# Fitting a minibinder to ribulose-phosphate 3-epimerase

How can a small protein satisfy exposed backbone, greasy side chains and scattered charges all at once? Backbone needs hydrogen-bond partners, hydrocarbon needs cover, and charges need water or a counterion. That is the problem at this site on ribulose-phosphate 3-epimerase (Rpe) from Nitrososphaerota. All structures and effects here come from computed predictions, and real binding may differ.

The target sequence, possibly a single domain: MKIAPSMLASKPENYVHDVQILEKANVEWFHIDVLDGTFTDTYAFPVEHLEIINNATDFPMDIHLMTNHAIESLPKYIEAGGDMLTAHVEAVNPRKYIDAVKKHDKMVGLAINPDTPLSSIIDYIDELDRILVMTVVPGKTGQSFIEYPLSKVREARALIDKHQYNVELCVDGGINEKTSTTCF

The 64-residue starting binder: MRIDFEQVGDVLIITAENEDGETFTAVVNDGNDEVILHSREFEDLLELVEAVIEEVKKLKEARQ

The binder's fourth strand pairs with the target's backbone from K2 to S6, while its helix lies against target I3, P5 and I21. Each variant is built on, and compared with, the best design so far, called the template.

## L46->E

What happens when a leucine on the binder's helix becomes an acid? Computed binding goes down. Glutamate still touches target I21, as leucine does, but a hydrocarbon neighbor offers nothing to a carboxylate, which probably pays for losing water. Binder V35 also loses touch with target M1. The leucine stays.

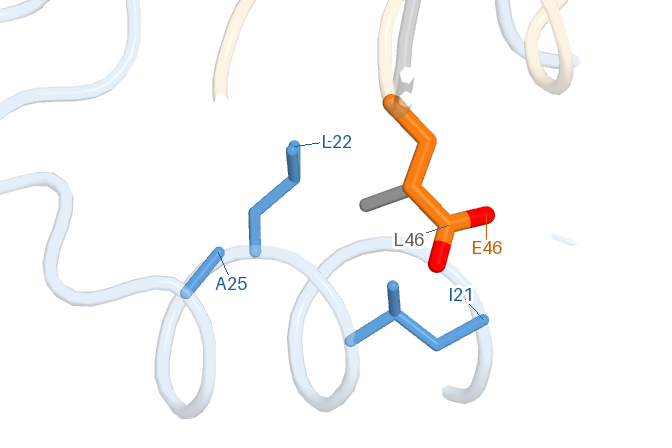
L46->E near target I21, L22 and A25, with the old side chain gray, the new one orange and target residues blue. Throughout, dashed lines are the polar contacts of just the one model drawn; only those that persist from model to model count as bonds in the text.

## I36->Y

Does the fourth strand have use for an aromatic ring? The predicted effect is strongly negative. Binder I36 rests against target H31, C170 and D172. Tyrosine keeps these, reaches A4 and L132, and hydrogen-bonds to D62, R130 and the V171 backbone. The added contacts do not explain the loss, though crowding or burial of polar groups might. The template is unchanged.

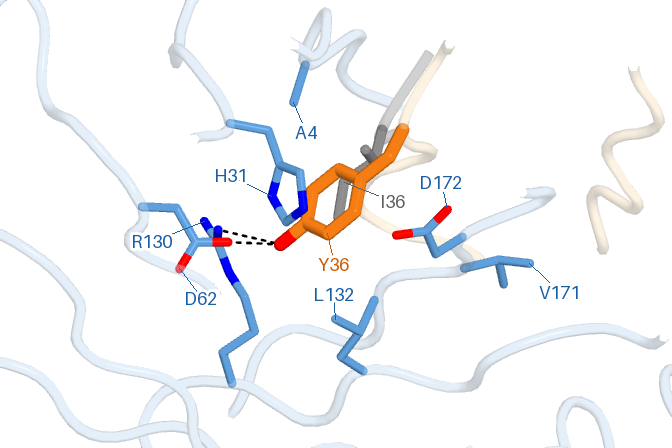
I36->Y among target A4, H31, D62, R130, L132, V171 and D172.

## N32->K

What about a lysine in the loop before that strand? Predicted affinity rises. The asparagine only grazes target E168, whereas lysine lies along target R157 and forms a salt bridge with D161. Other contacts shift too: binder T25 gains a backbone hydrogen bond with target G174, and binder V27 meets target L150. The benefit may therefore lie in how the binder settles, and cannot be pinned on the salt bridge. This variant becomes the template.

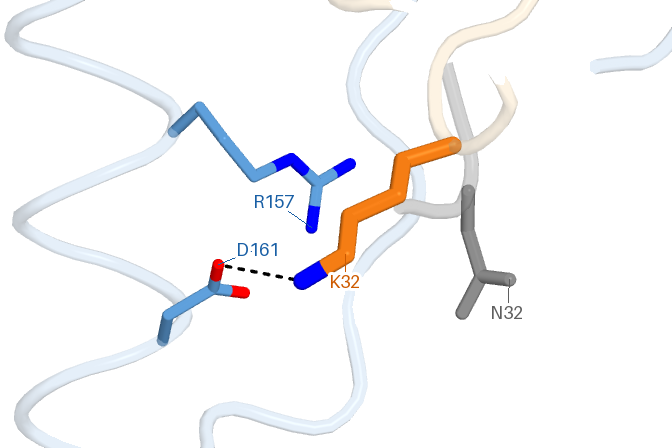
N32->K beside target R157 and D161, with the old binder laid onto the new pose.

## V52->T

Can the helix take a hydroxyl in place of a methyl? Computed binding holds steady. Threonine has nearly the shape of valine and leans on the same target residue, I3, so shape may be enough here. The template keeps valine.

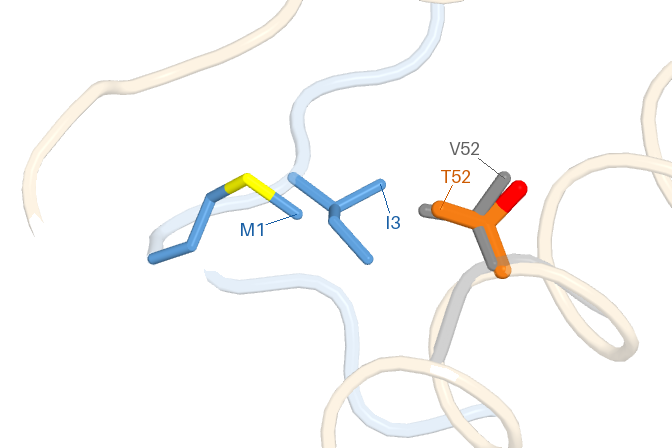
V52->T near target M1 and I3.

## D10->M/R40->H

What follows from replacing two charged loop residues? Predicted affinity is about the same. Binder D10 only brushes target R154, and methionine finds no lasting partner. Binder R40 gives up its salt bridge with target E177, while histidine settles against I175. That bridge seems dispensable, unless the changes offset each other. Neither mutation is kept.

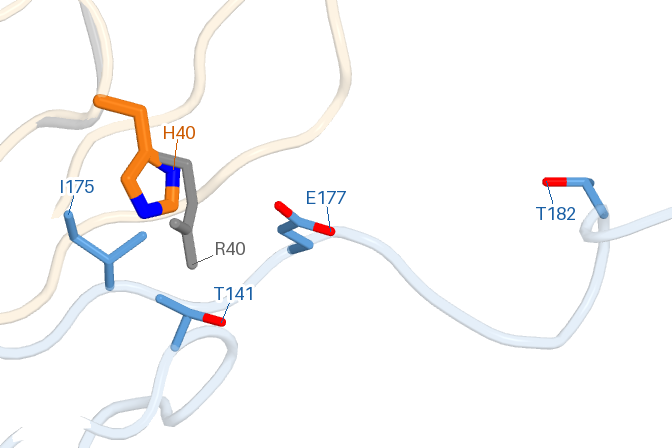
R40->H with target T141, I175, E177 and T182.

## K32->R/L46->Y

How do larger side chains fare at two positions already visited? The predicted effect is neutral. Arginine preserves the salt bridge to target D161, although its charge sits near that of target R157. Tyrosine covers target I21 as leucine does, consistent with a preference for an uncharged, largely hydrophobic surface there. The template stands.

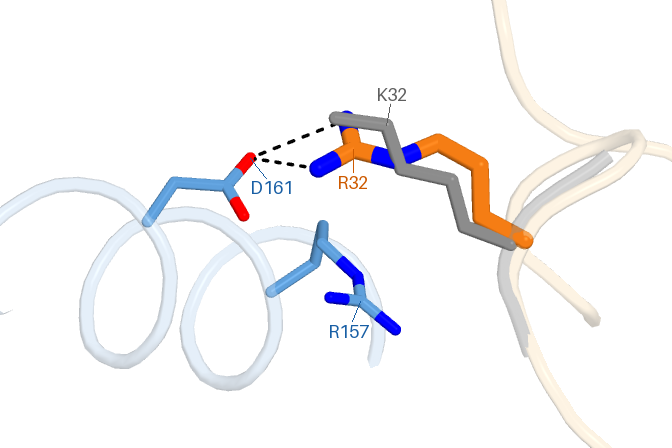
K32->R beside target R157 and D161.

## I36->V

And if position 36 shrinks? Computed binding hardly moves. Valine holds on to target H31, D172 and the backbone bond with V171, but loses C170 and the template's backbone bond with G173. Set beside tyrosine, this suggests that a compact, branched side chain suits the spot. Isoleucine remains.

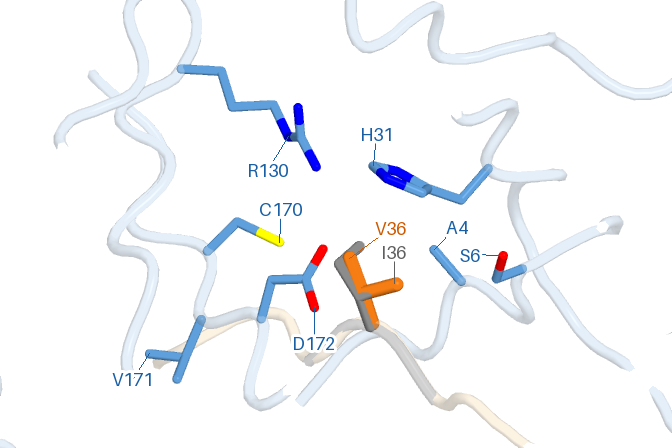
I36->V among target A4, S6, H31, R130, C170, V171 and D172.

## T23->V

Does the third strand need this hydroxyl? The variant is predicted to bind about as tightly as the template. Binder T23 bonds to the backbone of target N176 through both its side chain and its main chain. Valine retains just the main-chain bond, which apparently suffices. The mutation is not adopted.

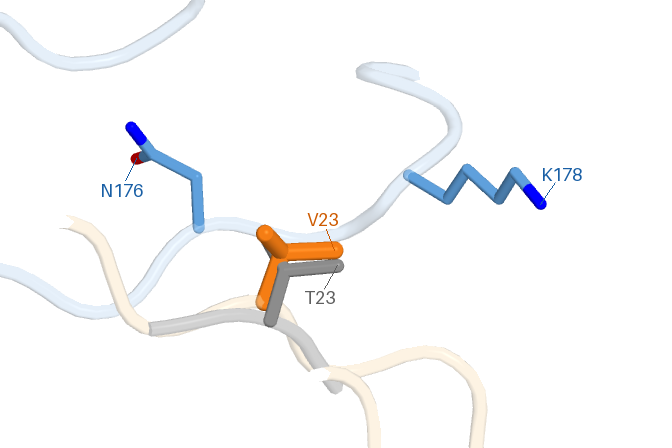
T23->V near target N176 and K178.

## E22->D/D33->Y

What comes of shortening one acid and exchanging another for a ring? Predicted affinity falls sharply. Aspartate at 22 loses glutamate's contact with target I175. Tyrosine at 33 touches target R157 and L169, but the salt bridge to R157 and the backbone bond with target K2 are gone. Losing this anchor at the entrance to the fourth strand is a plausible cause, though neither mutation is tested alone. Both are discarded.

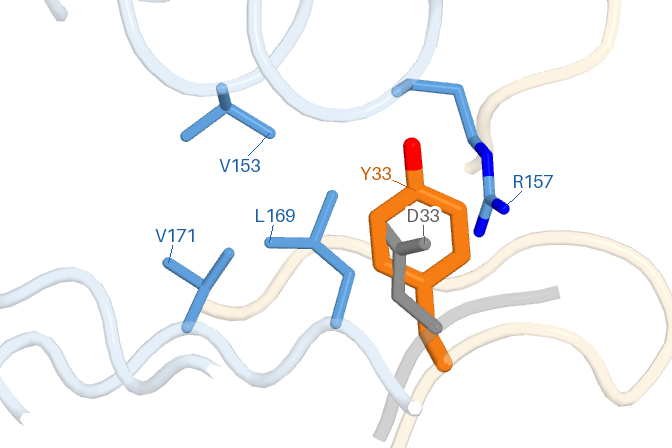
D33->Y with target V153, R157, L169 and V171.

## E34->V/F42->L

How does the interface respond to two smaller aliphatic residues? Computed binding is essentially level. Valine at 34 keeps the backbone bonds with target L169 and V171. It gives up a salt bridge to target R130 but also escapes the like charges of target D62 and E168, perhaps an even trade. Leucine at 42 loses target I21 while retaining D18, L22 and the backbone bond with A9. The template carries on unaltered.

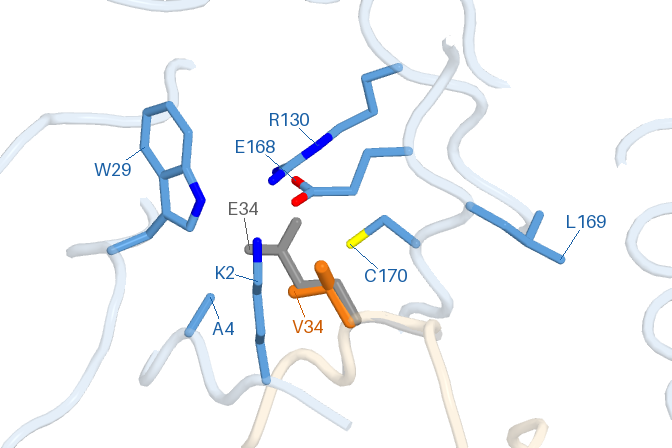
E34->V among target K2, A4, W29, R130, E168, L169 and C170.

## V8->T/L45->V

What do two conservative substitutions do together? The variant is expected to be a weaker binder. Threonine at 8 keeps the backbone-mediated bond to target R154. Valine at 45 still touches target P5 but no longer reaches A9, and binder F42 loses its backbone bond with that same alanine. The helix may be seated less well, though a contribution from position 8 cannot be excluded. Neither change is retained.

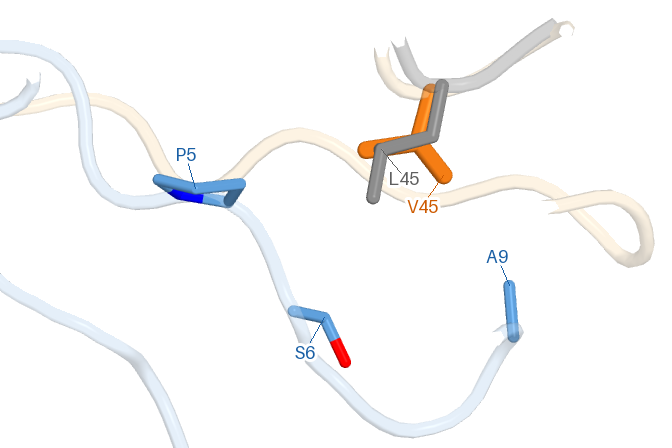
L45->V near target P5, S6 and A9.

## F24->Y

Does a hydroxyl on this third-strand ring matter? Predicted affinity shows no real change. Either ring lies against target G173, where the lack of a side chain leaves backbone to lean on, and the hydroxyl finds no new target partner. Phenylalanine stays.

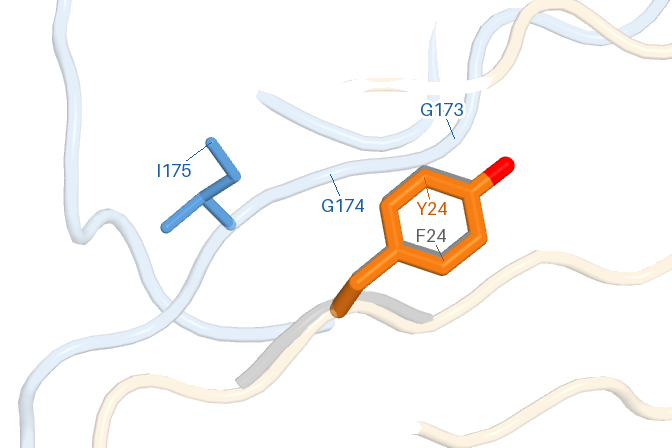
F24->Y beside target G173, G174 and I175.

## K32->E

What if the charge at 32 is reversed? The predicted effect is, again, about neutral. Glutamate leaves target R157 and D161 and only skims M1, K2 and E168. The salt bridge is thus an unlikely explanation for lysine's earlier gain, and the contacts do not reveal why asparagine fares worse. The template keeps lysine.

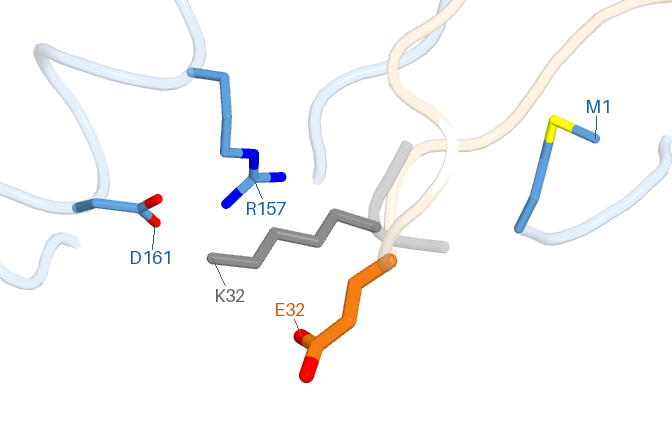
K32->E with target M1, R157 and D161.

## I53->V/V56->R

How does the far end of the helix take a smaller residue together with a long, charged one? This variant is predicted to bind more tightly. Valine at 53 keeps target I3 and adds N26. At 56, where valine touches only target M1, arginine lies across M1 and I3, hydrogen-bonds to the backbone of M1 and N26, and forms a salt bridge with E28. Binder L12, D30 and V35 also engage target M1. Arginine's hydrocarbon stem and polar tip seem well matched to this mixed surface, but the credit belongs to the pair, and both enter the template.

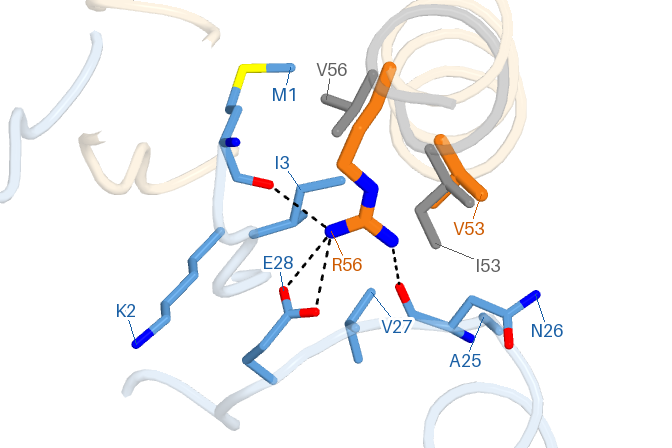
I53->V/V56->R near target M1, K2, I3, A25, N26, V27 and E28.

## E34->V/I36->V

What happens when two earlier valine substitutions meet on the new template? Computed binding stays roughly where it is. The salt bridge to target R130 goes, as do position 36's contacts with target L132, C170 and G173. Backbone bonds with target L169 and V171 persist, suggesting that strand pairing matters more than these side-chain details. The template is retained.

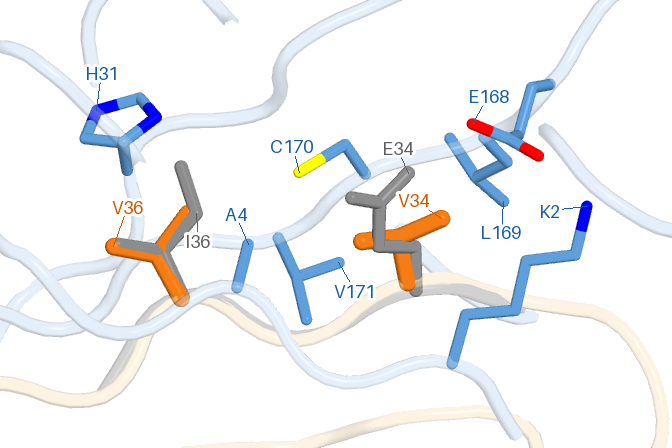
E34->V/I36->V among target K2, A4, H31, E168, L169, C170 and V171.

## What this target asks of a binder

The best design carries N32->K/I53->V/V56->R and is predicted to bind far more tightly than the start, with a confidently modelled interface.

Its sequence: MRIDFEQVGDVLIITAENEDGETFTAVVNDGKDEVILHSREFEDLLELVEAVVEERKKLKEARQ

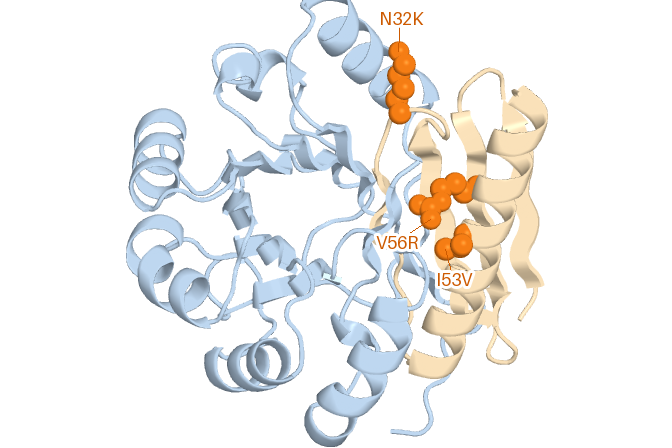
The final complex, with the target pale blue, the binder pale orange and side chains that differ from the start as orange spheres.

The predictions favor an interface built on backbone pairing. Binder residues 33 to 37 bond to target K2, A4 and S6 on one side and L169, V171 and G173 on the other, while the third strand follows target G174 to K178. They favor a compact aliphatic residue at binder position 36 and support keeping aspartate at 33, opposite target R157. Position 34 accepts glutamate or valine, and 32 tolerates either charge.

On the binder's helix, the predictions favor hydrophobic cover from positions 42, 45 and 46 over target P5, A9, I21 and L22. Farther along, they favor valine at 53 together with arginine at 56, where target M1, I3, N26 and E28 offer both hydrocarbon and polar partners.

They argue against tyrosine at 36 and an acid at 46 and, less certainly because these come in pairs, against E22->D/D33->Y and V8->T/L45->V. Extra contacts alone do not guarantee a rise in predicted affinity.